# An antibody Fv against TusB, replacement by replacement

The starting design was an antibody Fv set against TusB, a sulfurtransferase complex subunit from Thalassolituus. Every structure and binding effect described here was predicted by computer, not measured.

Target sequence: MILHQILSGKTQTLTDLSTVINPHDGLMLIGDGCYQISNRKLTAMTSNIFARTQDVDCRGLANLAQEIDLKLINDAEWVGLTLRFNKVVSWK

Starting design: VH: QVQLVQSGAEVKKPGSSVKVSCKASGYTFTDYSMSWVRQAPGQGLEYLGYIIPRNGFTNYNEKFKGRVTITADKSTSTAYMELSSLRSEDTAVYYCARADNDNPVTFDIDVWGQGTMVTVSS VL: DVVMTQSPLSLPVTLGQPASISCRSSQSFSSPSRIGGINWFQQRPGQSPRRLIYKASNRASGVPDRFSGSGSGTDFTLKISRVEAEDVGVYYCMQSYYEPPTFGQGTKLEIK

Predicted structure:
């Protein structure tokens, strides 16, 4: 199981990710990656979707985040999350 | 068959420490997180924290932070929970419990140890 | 912390009759991922807990089909279609989605 950390809001980033992600992998939205909340591919790739609460809030995305099935996590929870997966890969 | 076998009952004085062991068998110890939960007499269940045995990462319930220490020994497939500065309200049955790893979103529990009674009295 | 409130706390039941246990949460569990953290445990007298239901409605291995779970949002229910003598014990709901995991206070099921 791989945790894919998404730091980019570019549509191409999720298109590229969709070619390698497995359904049991995790997907973590960080920084500008939180703009991917509006990308319909997001929930089609895996059910294990996370986003950093602080990054969602400061971008005004909290209401949009409530409309999809994702888990908002703080920094301590994020550290624990990375350690539950075999590998962490970042997409910038 | 997954088994979690805990150390025996303990009687402690206030201010002391207790260390409970939990020996795992029937599965790959490093593939599953281990949680600790307690049950005071006549009361409900309370989560203490967990360890990831592969790397030693721990996360504690804020209520117990500073008093609880959870460790694991990969070579013996054994987890440990140590509670310091014991008080009479720490009298409880202490359980180790294996996490269900199928869902990375949650901290589910699928197998429980038999429990260890810890009595704190002066 | 998420508060899980069980009702009733004591449940005397006649053998062969149905039983129903309610669990109410202080936070909403309205999506599949959130509901995925809803569990039920059985603790028989003198024993450790065992898992009955996970993901709100899925029976764990070896659990009889007379046990069923349901619910969403803030309200979850464990049902026993026909209570048997071996069902005596304390039943706990648990949420494991929000940190820390939290349990209901328990429902003691007794045979009348």
């Amino acid at each position: 199981m791989i945790l894919h950390q998404i730091l980019s809001g570019k549509t191409q980033t999720l298109t590229d990710l969709s070619t390698v992600i497995n359904p049991h992998d995790g997907l973590m939205l960080i920084g500008d990656g939180c703009y991917q909340i509006s990308n319909r591919k997001l929930t089609a790739m895996t059910s294990n979707i996370f986003a950093r609460t602080q990054d969602v809030d400061c971008r005004g995305l909290a209401n949009l985040a409530q409309e999809i099935d994702l888990k908002l996590i703080n920094d301590a929870e994020w550290v624990g999350l990375t350690l539950r997966f075999n590998k962490v890969v970042s997409w910038k | 068959q997954v088994q979690l076998v805990q150390s025996g009952a303990e009687v402690k004085k206030p201010g002391s420490s207790v260390k409970v062991s939990c020996k795992a068998s029937g599965y790959t110890f490093t593939d599953y997180s281990m949680s600790w939960v307690r049950q005071a007499p006549g009361q409900g269940l309370e989560y203490l924290g967990y360890i990831i045995p592969r790397n030693g990462f721990t996360n504690y319930n804020e209520k117990f932070k500073g008093r609880v220490t959870i460790t694991a020994d990969k070579s013996t497939s054994t987890a440990y929970m140590e509670l310091s500065s014991l008080r009479s309200e720490d009298t409880a049955v202490y359980y180790c419990a294996r996490a269900d790893n199928d869902n990375p979103v949650t901290f589910d529990i699928d197998v429980w140890g038999q429990g260890t009674m810890v009595t704190v009295s002066s | 912390d998420v508060v899980m409130t069980q009702s009733p706390l004591s449940l005397p039941v006649t053998l062969g009759q149905p039983a129903s246990i309610s669990c109410r949460s202080s936070q909403s569990f309205s999506s599949p991922s959130r509901i995925g953290g809803i569990n039920w445990f059985q603790q028989r007298p003198g024993q450790s807990p065992r898992r009955l239901i996970y993901k709100a409605s899925n029976r764990a291995s070896g659990v009889p089909d007379r046990f069923s779970g349901s619910g969403s949002g803030t309200d979850f229910t464990l049902k026993i279609s026909r209570v048997e003598a071996e069902d005596v014990g304390v039943y706990y709901c648990m949420q494991s989605y929000y940190e820390p995991p939290t349990f209901g206070q328990g429902t003691k099921l007794e045979i009348k």

Antibody residues are marked HC (heavy chain) or LC (light chain) and numbered sequentially along each chain. Unmarked residues belong to TusB.

CDR-H2 lay against a target helix, with HC Phe57 covering Val79, Gly80 and Leu83. In CDR-H3, HC Pro104 and HC Val105 rested on a patch formed by Asn48, Phe50 and Phe85, while HC Phe107 leaned on Arg84. The light chain hydrogen-bonded to Asp69 and Lys71 and placed LC Glu99 near Glu77.

## CDR-H2 and the target helix

Step 1 combined HC p.Asn55Tyr with LC p.Glu99Met, and predicted binding improved. Tyrosine kept asparagine's contact with Leu83 while offering it a broader nonpolar face. Methionine only grazed Glu77, but removed a pairing of negative charges. Either could have helped, and both entered the incumbent, the best design so far.

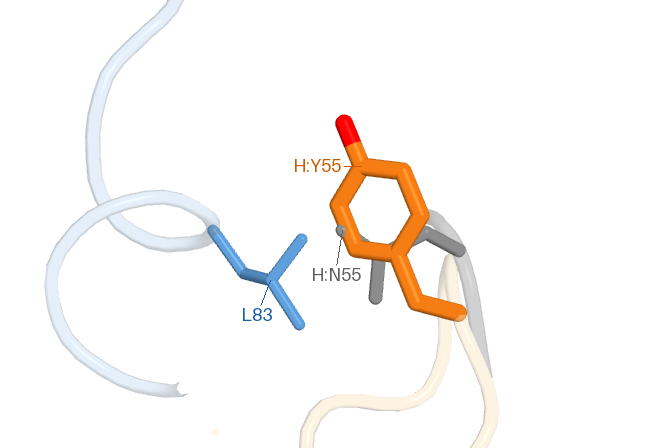
HC p.Asn55Tyr beside Leu83, with the old side chain gray, the new one orange and target residues blue. Dashes in these pictures mark polar contacts in a single prediction; the text counts only contacts that most of the models share.

With HC p.Phe57Tyr and LC p.Ser30Lys in step 2, the modelled complex weakened sharply. No reliable pose emerged. The serine had made no lasting contact, whereas the phenylalanine had covered a nonpolar patch where a hydroxyl might be costly to bury, though the two effects could not be separated.

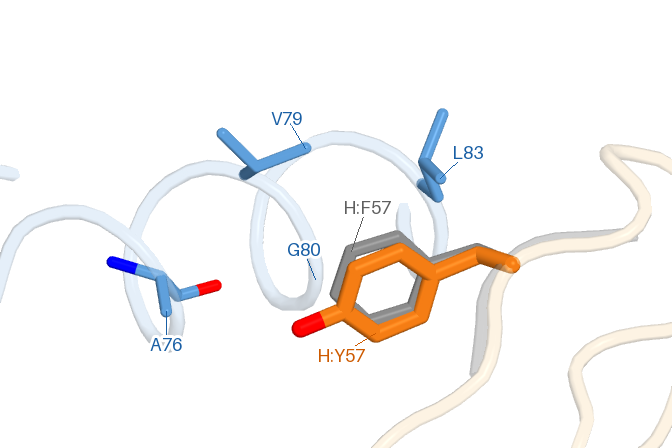
HC p.Phe57Tyr laid onto the earlier pose, with Ala76, Val79, Gly80 and Leu83.

## The base of CDR-H3

Step 3's HC p.Asp100Thr variant was predicted to bind better. Aspartate had only brushed Arg84, while threonine formed a backbone hydrogen bond to it. Since this gave up a negative charge near an arginine, loop shape may have mattered more than charge. The replacement was kept.

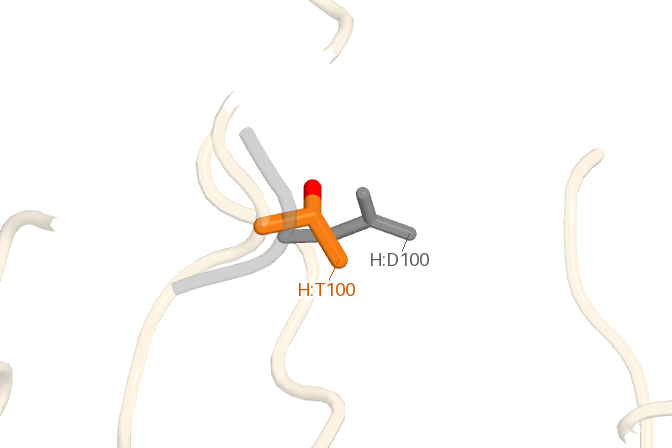
HC p.Asp100Thr, with the old binder laid onto the new pose and no target residue near enough to draw.

Step 4 brought HC p.Ala99Ile and LC p.Met99Glu; relative to the incumbent, computed binding improved. Isoleucine just reached Arg84, where alanine had made no stable contact, and the restored glutamate lay against Glu77 despite their like charges. LC Ser33 gained contact with Asn48 and LC Arg34 bonded to the Leu70 backbone, while HC Thr100 lost its new bond. The loops may have settled differently, but neither replacement could be credited alone. Both were carried forward.

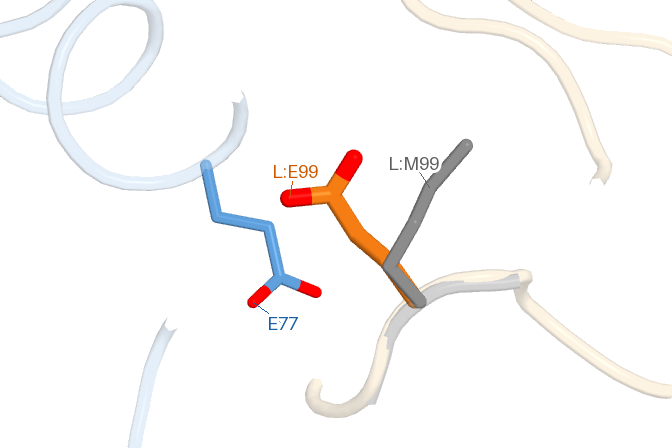
LC p.Met99Glu beside Glu77.

## Around Leu83, Arg84 and Ser47

With HC p.Ser33Arg in step 5, affinity was expected to fall steeply. The small CDR-H1 serine had had no regular target partner. Arginine reached Leu83, but the pose moved, taking HC Tyr55 off Leu83 and HC Phe57 off Gly80. Its bulk probably crowded the helix.

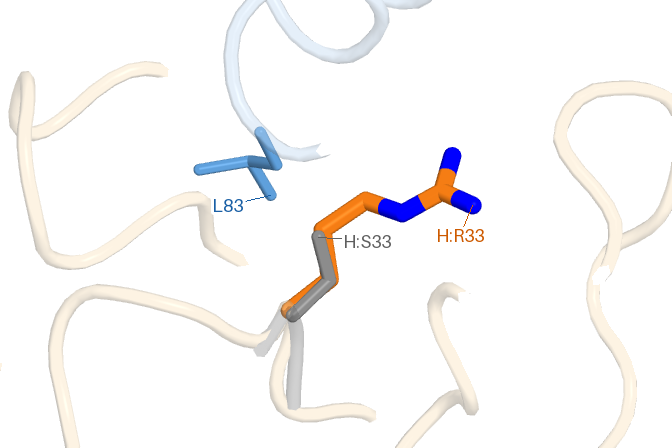
HC p.Ser33Arg near Leu83, with the old binder laid onto the new pose.

Step 6 paired HC p.Phe107Glu with LC p.Glu99Pro, and predicted binding was severely impaired. The new glutamate hardly met Arg84, and proline retained little contact with Glu77. An aromatic ring can lie along an arginine, and an opposite charge apparently did not replace that fit, although proline may also have distorted CDR-L3.

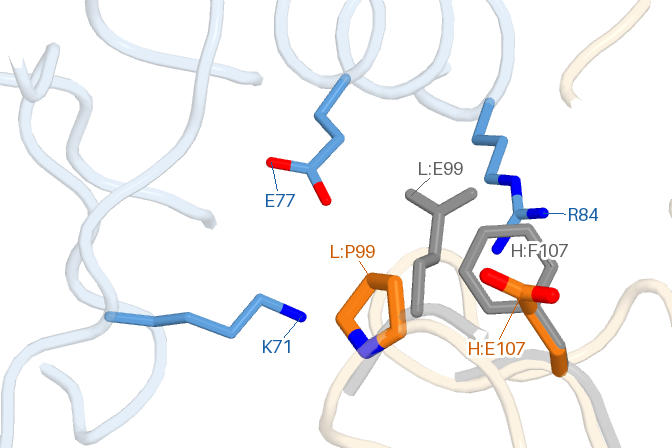
LC p.Glu99Pro and HC p.Phe107Glu with Lys71, Glu77 and Arg84.

Owing to HC p.Phe107Met in step 7, the modelled complex weakened. Methionine failed to stay against Arg84, perhaps because it is so flexible. HC Ile52 and HC Thr106 also lost contacts with that arginine, though HC Tyr50 gained a hydrogen bond to it.

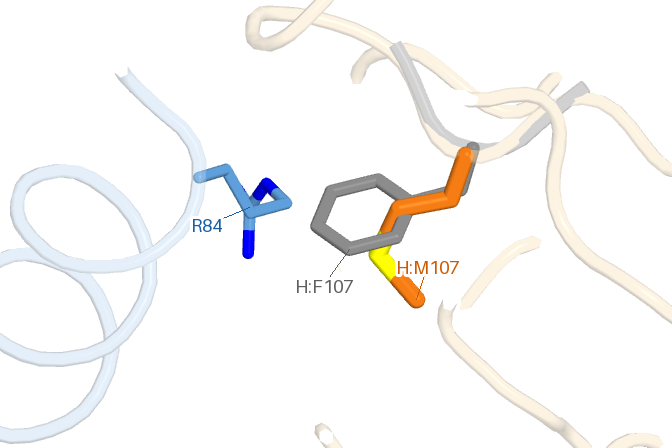
HC p.Phe107Met beside Arg84.

The LC p.Pro32Arg variant of step 8 was predicted to bind about equally well. Both side chains merely skimmed Ser47, suggesting a tolerant spot at the rim. LC Ser33 stopped resting against Asn48, and the incumbent stayed.

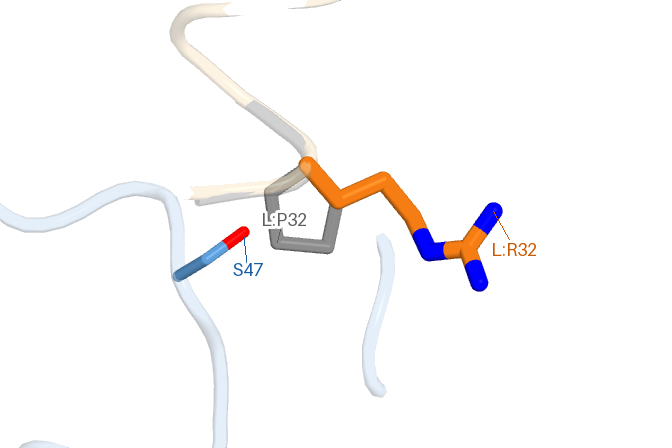
LC p.Pro32Arg beside Ser47.

## CDR-H2 and the tip of CDR-H3

Step 9 introduced HC p.Phe57Val and HC p.Asn103Tyr; against the incumbent, computed binding deteriorated greatly. Valine lost the ring's hold on the helix, and tyrosine traded a backbone hydrogen bond to Arg84 for glancing contacts with Asn48 and Arg84. The pose shifted, and either loss could have been responsible.

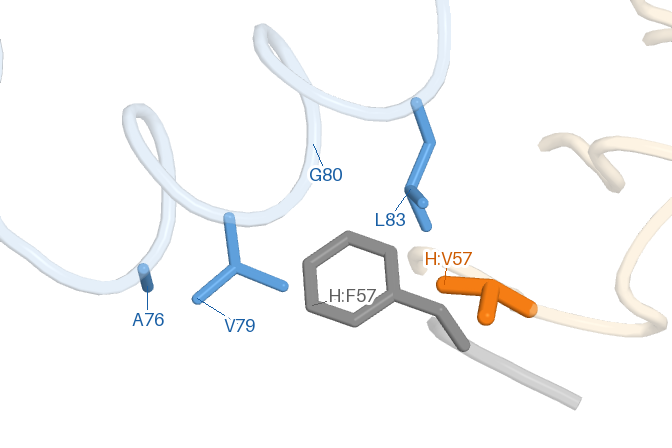
HC p.Phe57Val with Ala76, Val79, Gly80 and Leu83.

Given HC p.Asn59Phe and HC p.Pro104Leu in step 10, expected affinity dropped a long way. Phenylalanine lost asparagine's faint contacts with Ala76 and Glu77. The incumbent's proline had nestled against Met1, Arg84 and Phe85. In a shifted pose, leucine kept Met1, Phe85 and the backbone bond to Arg84, but no longer pressed against that arginine.

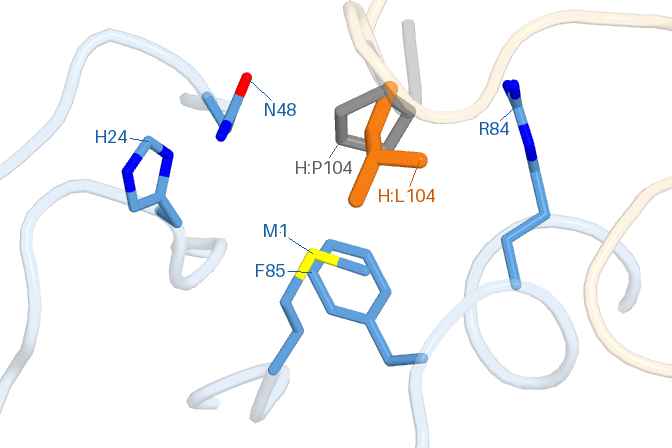
HC p.Pro104Leu with Met1, His24, Asn48, Arg84 and Phe85, the old binder laid onto the new pose.

Step 11 joined HC p.Pro104Glu to LC p.Glu99His, leaving predicted binding badly impaired. Without a trustworthy pose, the new contacts were unknown. A charge beside nonpolar Met1 and Phe85 would plausibly be unfavorable, but the histidine, replacing a contact with Glu77, may have contributed.

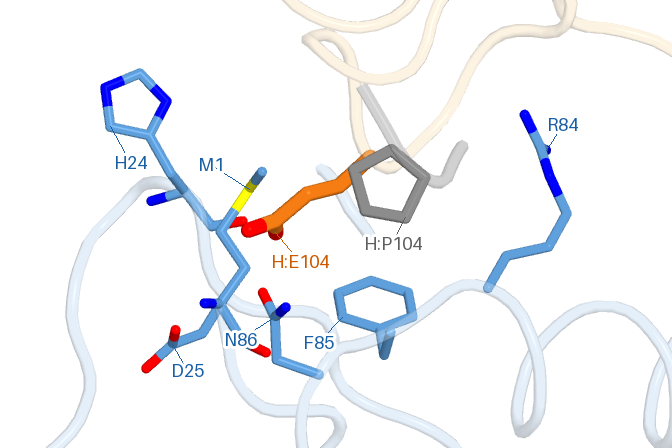
HC p.Pro104Glu laid onto the earlier pose, among residues including Met1, Asp25, Arg84 and Phe85.

With HC p.Thr106Gln and LC p.Pro32Ser in step 12, the modelled complex stayed about as strong as before. Glutamine preserved threonine's bond to Arg84, presumably because it came from the backbone. Serine, like proline, scarcely met Ser47, and neighboring LC Ser33 lost contacts there at no evident net cost. Neither replacement was kept.

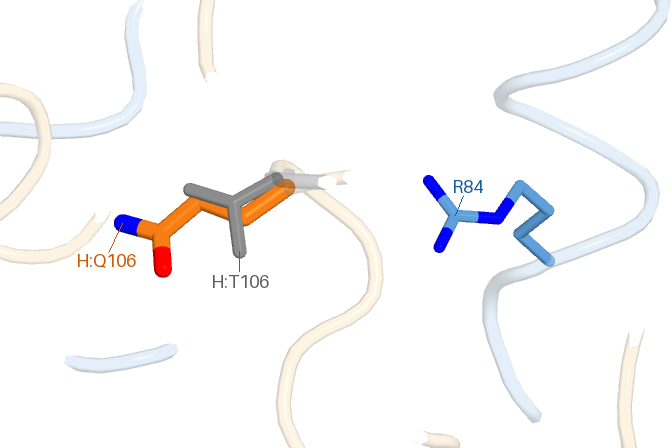
HC p.Thr106Gln beside Arg84.

## CDR-L3 and its heavy-chain neighbors

Step 13's variant, carrying HC p.Phe107Leu and LC p.Glu99Asp, was predicted to bind far worse. Leucine still lay on Arg84 and aspartate on Glu77, so the direct contacts did not explain the result. Farther off, LC Ser33 lost its hydrogen bonds to Asn48, and LC Arg34 its bond to Leu70.

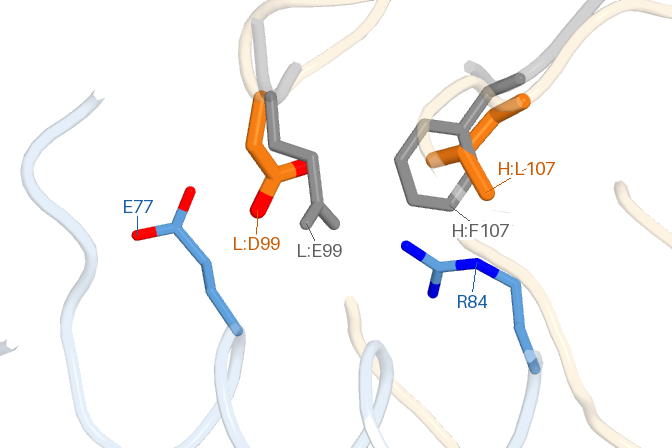
LC p.Glu99Asp and HC p.Phe107Leu with Glu77 and Arg84.

Step 14 tried HC p.Tyr50Ser and LC p.Tyr97Gln; computed binding fell far below the incumbent's. No dependable pose was found. LC Tyr97 had rested on Lys71 and bonded to it through the backbone, while HC Tyr50 had lightly touched Gly80 and Arg84. Losing either ring might have removed support.

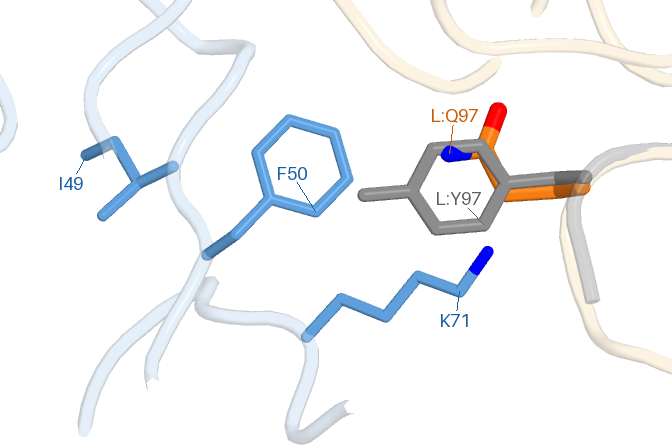
LC p.Tyr97Gln laid onto the earlier pose, with Ile49, Phe50 and Lys71.

## The heavy chain from Val79 to Phe85

With HC p.Tyr55Gln and HC p.Pro104Ser in step 15, affinity was expected to fall sharply. Glutamine still met Leu83. Serine kept Phe85 and the backbone bond to Arg84, and added a hydrogen bond to Asn48, but lost proline's close fit against Met1 and Arg84. Both replacements reduced nonpolar surface, a possible cause.

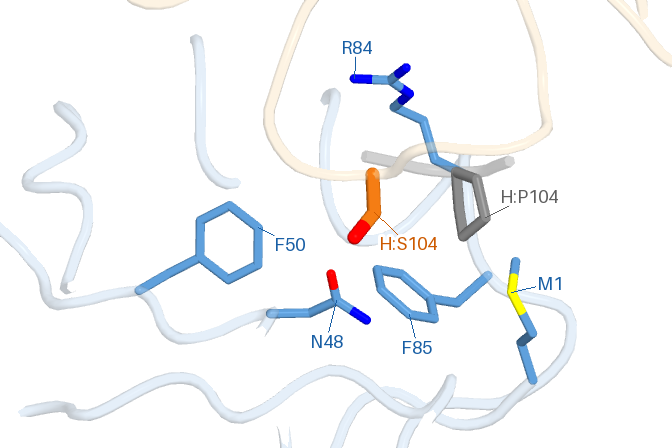
HC p.Pro104Ser with Met1, Asn48, Phe50, Arg84 and Phe85.

In predicted binding, step 16's HC p.Phe57Leu variant was heavily impaired. Leucine met Ala76 in place of Val79, Gly80 and Leu83. The pose moved, pulling HC Tyr55 from Leu83 and HC Pro104 from Met1. Hydrophobicity alone seemed insufficient: a flat ring probably suits the shallow surface that glycine leaves on a helix.

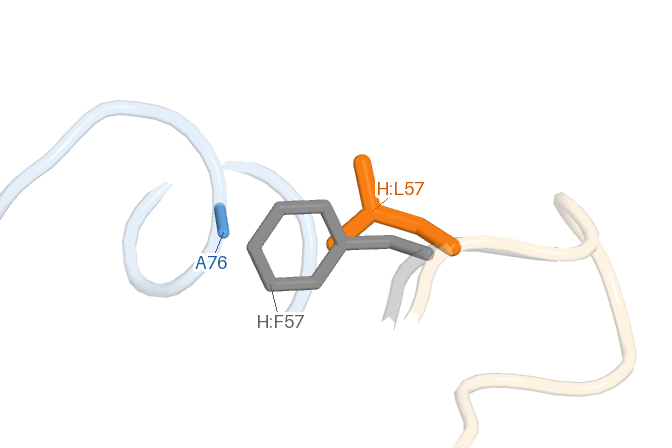
HC p.Phe57Leu near Ala76, with the old binder laid onto the new pose.

With HC p.Phe107Leu alone in step 17, the modelled complex held roughly steady. Leucine maintained contact with Arg84, while the surrounding changes matched those seen with methionine, suggesting that this contact made the difference. The result also implicated LC p.Glu99Asp in step 13, alone or in combination with leucine. The incumbent remained.

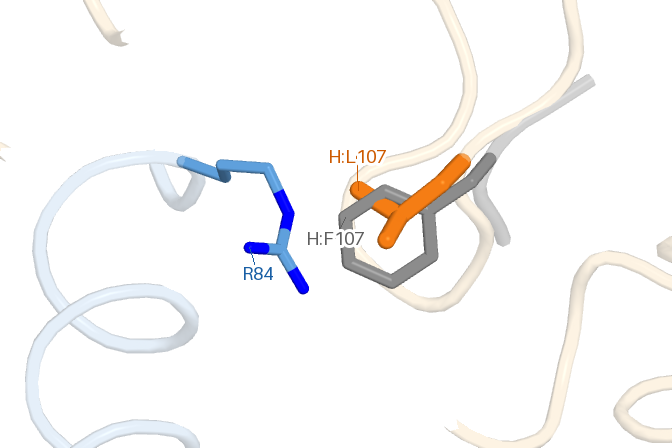
HC p.Phe107Leu beside Arg84.

Step 18's HC p.Tyr50Leu variant was predicted to bind much worse. Leucine lost tyrosine's light touch on Gly80 and Arg84, and the pose shifted, separating HC Pro104 from Met1 and HC Val105 from Phe85. The tyrosine may have braced the neighboring loops more than it gripped the target.

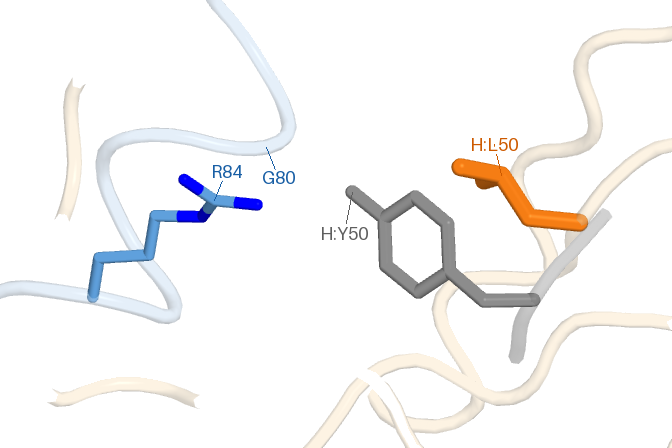
HC p.Tyr50Leu with Gly80 and Arg84.

## What TusB wants from a binder

The best design overall came from step 4 and was predicted to bind far better than the start, with a confidently modelled interface. It carried HC p.Asn55Tyr, HC p.Ala99Ile and HC p.Asp100Thr, with the light chain back at its starting sequence.

Final design: VH: QVQLVQSGAEVKKPGSSVKVSCKASGYTFTDYSMSWVRQAPGQGLEYLGYIIPRYGFTNYNEKFKGRVTITADKSTSTAYMELSSLRSEDTAVYYCARITNDNPVTFDIDVWGQGTMVTVSS VL: DVVMTQSPLSLPVTLGQPASISCRSSQSFSSPSRIGGINWFQQRPGQSPRRLIYKASNRASGVPDRFSGSGSGTDFTLKISRVEAEDVGVYYCMQSYYEPPTFGQGTKLEIK

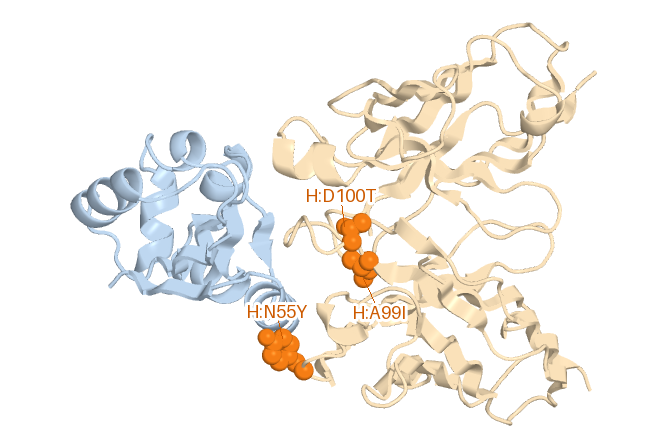
The final complex, with TusB pale blue, the binder pale orange and side chains differing from the start as orange spheres.

The predictions favored phenylalanine at HC 57 over Val79, Gly80 and Leu83, with HC Ile52 and HC Tyr55 alongside. Arg84 was best held by backbone hydrogen bonds from CDR-H3 and by phenylalanine or leucine at HC 107. Compact, nonpolar HC Pro104 and HC Val105 covered the patch around Phe85, although the proline was only ever replaced together with another residue. Behind these contacts, the models preferred HC Tyr50, a small HC Ser33 and HC Thr100.

The favored light chain supplied polar partners: LC Ser33 for Ser47 and Asn48, LC Arg34 for a salt bridge with Asp69, and LC Tyr97 for Lys71. LC Glu99 was acceptable despite facing Glu77, and LC 32 and HC 106 tolerated the replacements tried.

The predictions argued against arginine at HC 33, leucine at HC 50 or HC 57, methionine at HC 107 and, less directly, aspartate at LC 99. Above all, they favored preserving the heavy chain's close fit around Leu83, Arg84 and Phe85.